Side chains at the interface of a minibinder and serine acetyltransferase

The surface we are looking at is a pair of helices, joined by a short loop, on serine acetyltransferase from Mycobacteriales. Leucines and isoleucines make much of it oily, and several arginines add positive charge. A 78-residue minibinder covers this patch with its strands and the loops beside them. Every structure and every change in binding here is a computational prediction, and none is an experimental observation.

Here is the target: MIPERIWLTSIRLHRRGLHRCARILKAVNAVAFSTALPPEADVADDVVLWHHGMGVVIHPDTTIGRGVQIAHGVTVAAGAPHAGSGMGVVVEDGVTIGAGACIIPKEGYGLTLGRGCVVGANAVVTKDVPPGAVAVGPGADIRQRTPRTLD

And here is the starting binder: DEHDDVVIILLKDEDGNPKIIAFQKKDGVVLMYNADDDDIEVFDDETFSEENIEKYKKIAKEKYPDAEIVGVIVDEDQ

The two are predicted to dock like this:
């Protein structure tokens, strides 16, 4: 749980006004694990990043509750480009976010992933997910290959 | 932002878990933070000389005698 511990330390540094130290730890995580884990986020101390959070990008307005698991390659955006807008994603307790999912509130809105919900791999979520629900990504579109004809 | 110099000492405990002690010069003092204690200690106005960085490494080893220092990050603003 190395990238999680570095991230949580950066958050505590940020809250204590040690902003330079917090930014350096974010950079350490970025170099070591290919992550974008912001010190401004509000994150429960039991967060789990599968595969060391490789490719995970989190917006600074994000709130993450207890028992949350986030797979590699997940993007969490906000309804506004800058931090402090109040348009961030709230990930409630017990949520699991599948590999490559994108949580993208519509412009001007926040978004809640309800308690215990599951976000499927590669799902693009633009609206709230109710507690216990499953947000499913697209399945493969399986097509027959047309054989190449040689003269 | 001011020229707030930083020293971060990274340690690894016996189980391989990271321990982090951060020193940031701010407003004429050095603030030491350790997340395990969630506490800030204040030192007199000091420079991040080689002598003082060695002092900070010794403080880190005193707090975590069974951990090994695996990195020292020194960042001086322009």
């Amino acid at each position: 749980m190395i990238p999680e511990r570095i991230w949580l330390t950066s958050i505590r540094l940020h809250r204590r006004g040690l902003h330079r130290c917090a930014r350096i730890l974010k950079a350490v995580n970025a170099v070591a694990f290919s992550t974008a884990l912001p010190p401004e986020a509000d994150v429960a101390d039991d967060v789990v990043l599968w595969h060391h959070g490789m490719g995970v990008v989190i917006h600074p307005d994000t709130t993450i509750g207890r028992g949350v698991q986030i797979a590699h390659g997940v993007t969490v955006a906000a309804g506004a480009p800058h931090a402090g807008s109040g348009m961030g994603v709230v990930v409630e307790d017990g949520v699991t976010i599948g590999a490559g999912a994108c949580i993208i509130p519509k412009e001007g809105y926040g978004l809640t992933l309800g308690r215990g919900c599951v976000v499927g791999a590669n799902a693009v979520v633009t609206k709230d997910v109710p507690p216990g629900a499953v947000a499913v990504g697209p399945g493969a579109d399986i097509r027959q290959r047309t054989p190449r004809t040689l003269d | 932002d001011e020229h707030d110099d930083v020293v971060i000492i990274l340690l690894k405990d016996e189980d391989g878990n990271p321990k982090i002690i951060a020193f940031q010069k701010k407003d004429g003092v050095v603030l030491m933070y350790n997340a395990d204690d969630d506490d800030i200690e204040v030192f007199d106005d000091e420079t991040f000389s080689e002598e003082n960085i060695e002092k900070y490494k010794k403080i880190a080893k005193e707090k975590y005698p069974d951990a090994e220092i695996v990195g020292v990050i020194v960042d001086e603003d322009q």

We compare each mutant with the parent sequence, meaning the best design up to that point. All mutations are in the binder.

1. We begin with Y33→V, on the third strand, which comes out behind in the prediction. The tyrosine lies against target R12, L13, R16 and L18, where the first helix runs into the loop. With valine, the model cannot place the binder reliably. A short, branched side chain probably cannot cover what the ring covers.

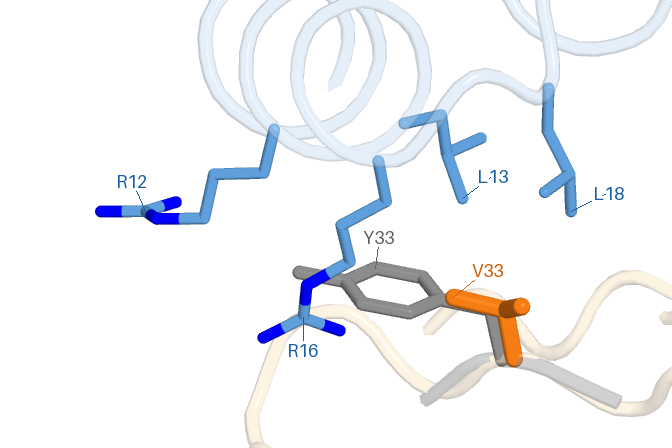
Y33→V beside target R12, L13, R16 and L18, with the old side chain in gray, the new one in orange and target residues in blue. Only one of the repeated predictions is pictured each time, with dashes for its possible hydrogen bonds; some don't hold up in repeat predictions, and the text doesn't count them.

2. V6→R, on the first strand, falls far behind in the prediction. The valine rests on target R20, C21 and I24, and the arginine mutant has no dependable docking geometry. Bulk and charge are both plausible causes, since we are putting a long, positive side chain next to the target's R20.

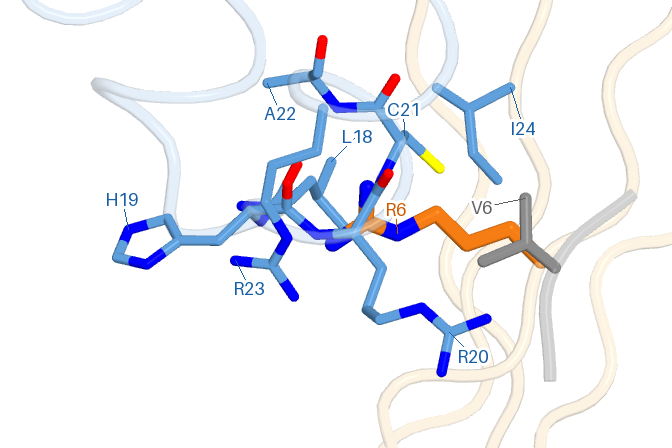
V6→R, with the mutant laid onto the parent's pose, near target residues including R20, C21 and I24.

3. With I73→V, on the fifth strand, the prediction is about level. Either side chain touches target I24, so the extra carbon seems to matter little. Elsewhere, binder I40 reaches target L18 and binder D36 forms a salt bridge with target R5, while binder K19 brings a like charge near that arginine. We keep the isoleucine.

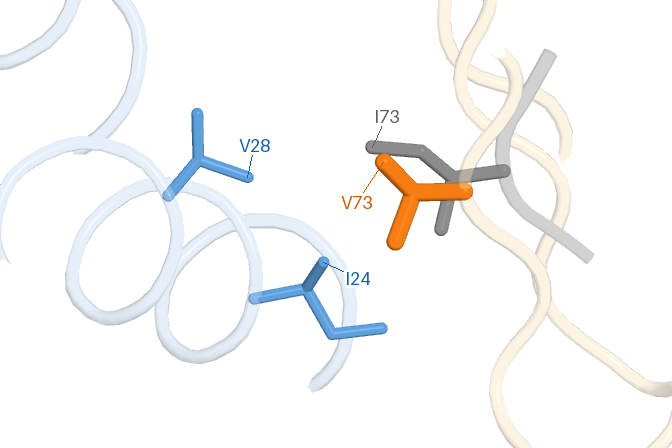
I73→V with target I24 and V28.

4. Y33→N leaves the design behind its parent in the prediction. The ring's packing against target R12, L13, R16 and L18 gives way to a complex too uncertain to read. Asparagine is small and polar, presumably a poor partner for two leucines and the carbon stems of two arginines.

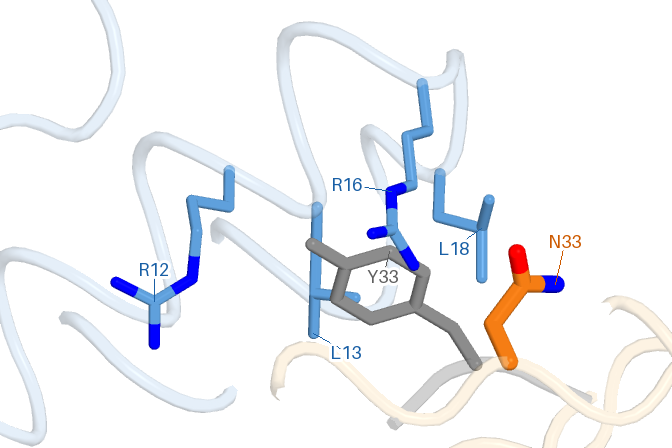
Y33→N with target R12, L13, R16 and L18.

5. Now take Q24→N, on the second strand, which comes out far behind in the prediction. Glutamine nestles against target L18 and C21 and hydrogen bonds to the backbone of C21. Asparagine offers the same amide on a chain one carbon shorter, and the model finds no convincing placement. That suggests reach matters here.

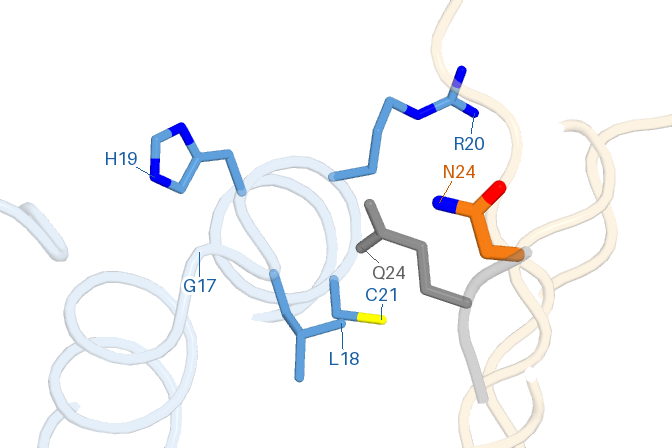
Q24→N, with the mutant laid onto the parent's pose, beside target G17 through C21.

6. D5→G, on the first strand, comes out ahead in the prediction. The aspartate has no lasting contact with the target, and glycine only grazes target R20. Elsewhere, though, binder Q24 gains a hydrogen bond to the backbone of R20, and binder D75 gains a backbone hydrogen bond with that residue too, while binder Y33 loses target L18. Glycine may let the strand settle a little differently. We carry G5 forward in the parent sequence.

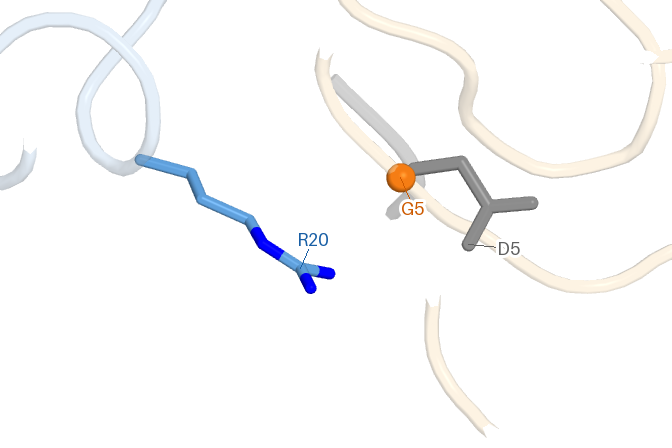
D5→G with target R20.

7. The prediction puts Q24→E ahead of this new parent. Glutamate keeps glutamine's packing on target L18 and C21 and its hydrogen bonds to the backbone of R20 and C21, and it adds packing on R20. Binder L31 also picks up target L18. Why might a charge help? Target R20 and C21 sit in the first turn of a helix, where backbone NH groups typically lack partners, and a carboxylate with glutamine's reach is likely to suit them. E24 joins the parent sequence.

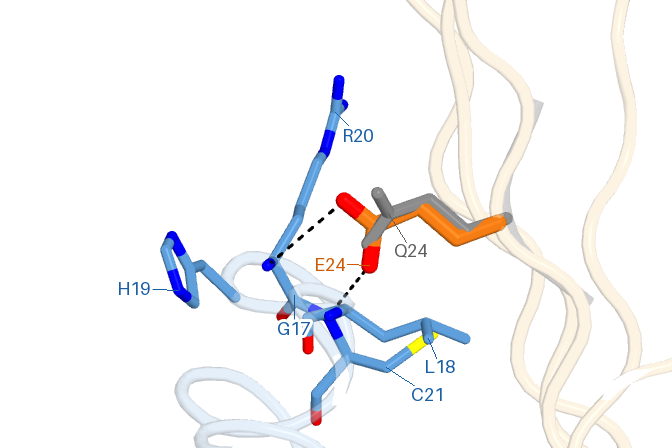
Q24→E with target G17, L18, H19, R20 and C21.

8. V6→A comes out far ahead in the prediction. Valine touches target R20, C21 and I24, whereas alanine touches only R20. Binder A35 also loses target T9, and binder D75 loses its backbone hydrogen bond with R20. But look at binder E24, which now bonds to the backbone of target H19 as well as R20 and C21. One reading is that a smaller side chain at position 6 lets the glutamate seat more fully on the end of the helix. The parent sequence now carries G5, A6 and E24.

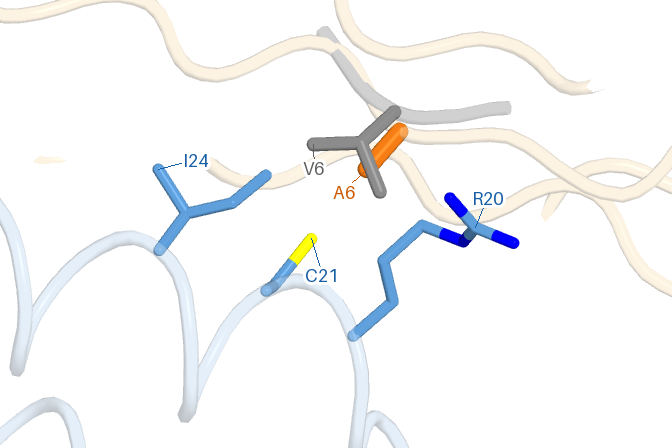
V6→A with target R20, C21 and I24.

9. D4→L, in the loop before the first strand, roughly ties with the parent in the prediction. Aspartate and leucine each just brush target R20, so an oily side chain has little to bury itself against. Binder K26 gains a hydrogen bond to the backbone of target G17, with no evident benefit. D4 stays.

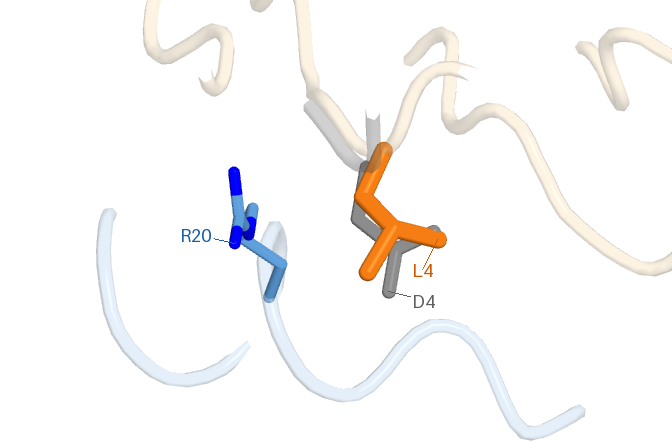
D4→L with target R20.

10. For I8→T, on the first strand, the prediction places the mutant behind. Isoleucine spans target C21, I24 and L25, along the nonpolar face of the second helix, and threonine retains only I24. Binder E24 also loses its packing on C21. There are gains, including binder L10 against target V28, but they apparently cannot make up for a smaller, more polar residue on this oily patch.

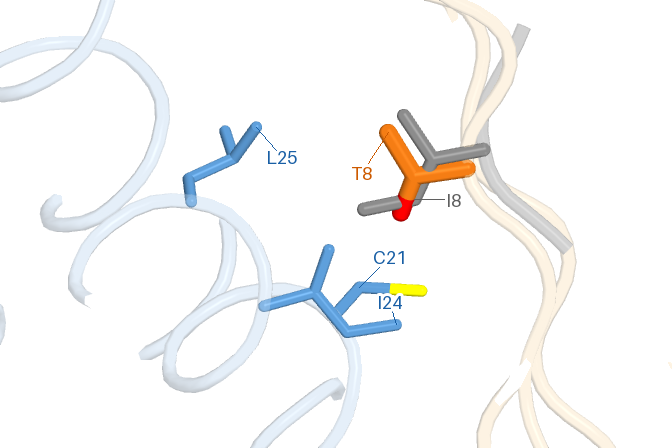
I8→T with target C21, I24 and L25.

11. D4→Y makes no appreciable difference to the prediction. The ring skims target R20 much as aspartate does, and the bond from binder K26 to the backbone of target G17 appears again. Acidic, aliphatic and aromatic side chains all fare alike here, as we might expect at the rim of an interface. The parent is unchanged.

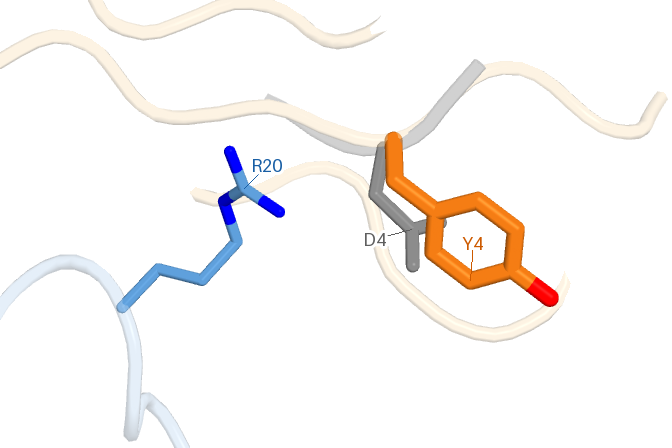
D4→Y with target R20.

12. E24→V lands far behind in the prediction. Glutamate lies against target L18, R20 and C21 and bonds to the backbone of H19, R20 and C21. With valine, no trustworthy complex emerges. Its side chain is short and cannot form hydrogen bonds, so it probably leaves the start of that helix without a partner.

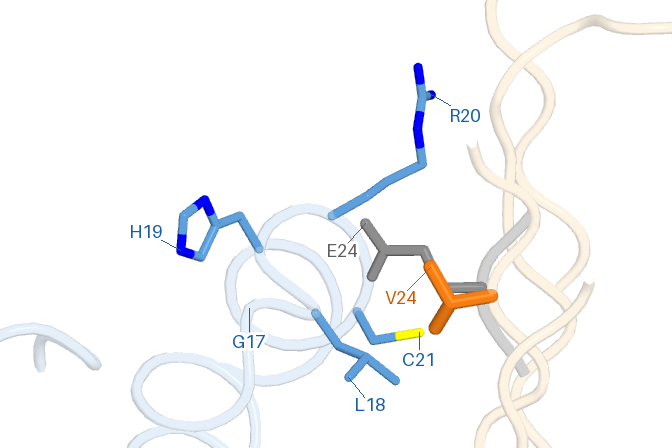
E24→V, with the mutant laid onto the parent's pose, beside target G17 through C21.

13. On the second strand, A22→Y comes out behind in the prediction. Alanine meets target L13 and C21, one from each helix. Tyrosine keeps both and adds T9 and L25, but binder I8 loses target L25 and binder P18 loses target R5. The ring seems to win its contacts at the expense of other binder residues.

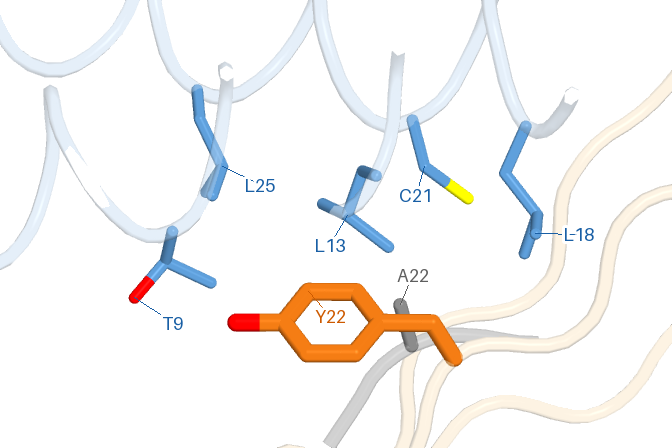
A22→Y with target T9, L13, L18, C21 and L25.

14. Y33→W trails the parent in the prediction. Tyrosine at this stage covers target R12, L13 and R16, and tryptophan extends that to T9 and L18. Meanwhile binder I20 comes away from target I6 and T9, and binder A22 from target L13. The larger ring may be propping the second strand off the first helix.

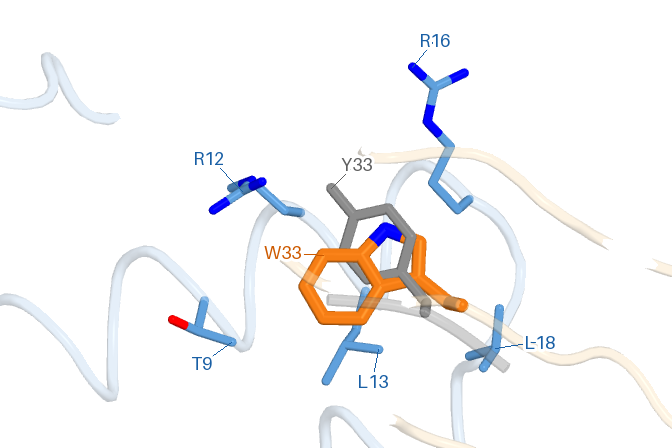
Y33→W with target T9, R12, L13, R16 and L18.

15. With A22→V, the design drops far behind in the prediction. Alanine's contacts with target L13 and C21 disappear, the binder adopts a different pose, and valine hardly reaches target T9. Size alone cannot explain this, because tyrosine costs less. Perhaps valine's branch, right next to the backbone, puts bulk where there is least room.

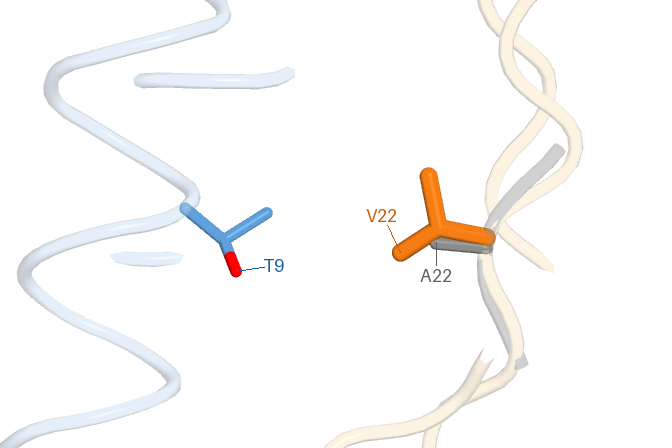
A22→V, with the parent binder laid onto the new pose, near target T9.

16. Y33→Q comes out far behind in the prediction. Glutamine keeps target L13 and R16 and adds L18, but gives up R12. Binder D38 loses its backbone hydrogen bond with target R16, while binder A35 regains target T9. A flexible amide is probably a poor substitute for a flat ring, although the contacts do not explain why the penalty is so large.

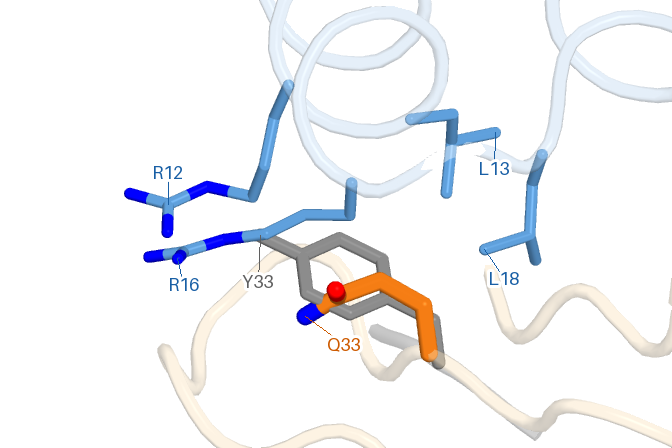
Y33→Q with target R12, L13, R16 and L18.

The best design overall is therefore mutant 8, which combines D5→G, V6→A and Q24→E. It comes out far ahead of the starting binder in the prediction, and its interface is modelled with confidence.

Here is its sequence: DEHDGAVIILLKDEDGNPKIIAFEKKDGVVLMYNADDDDIEVFDDETFSEENIEKYKKIAKEKYPDAEIVGVIVDEDQ

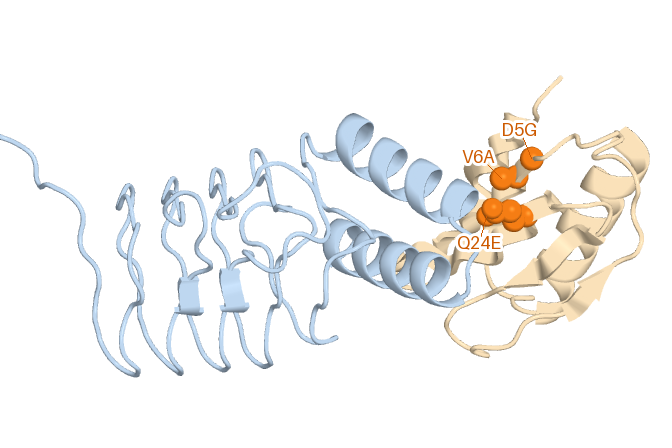
The whole final complex, with the target in pale blue, the binder in pale orange and the changes D5→G, V6→A and Q24→E as orange spheres.

So what does this target want from a binder? The predictions favor glutamate at binder position 24, reaching the backbone of target H19, R20 and C21. Glutamine serves less well, and the shorter asparagine and valine are heavily penalized. They favor small residues nearby, with glycine at binder position 5 and alanine at 6 and 22. They also favor isoleucine at binder position 8, against the oily face of the second helix, and tyrosine at 33, across target R12, L13 and R16.

Around that core, the model shows binder P18 and I20 against the first helix, with salt bridges from binder D38 to target R16 and from binder D75 and D77 to target R20, though no mutant tests these directly. Binder positions 4 and 73 tolerate the substitutions tried.

The predictions argue against arginine at binder position 6, added bulk at 22, a smaller polar residue at 8, and either losing or enlarging the ring at 33. On this surface, a side chain that touches more of the target can still make a poorer design, so judge each mutation by what happens to the rest of the interface as well.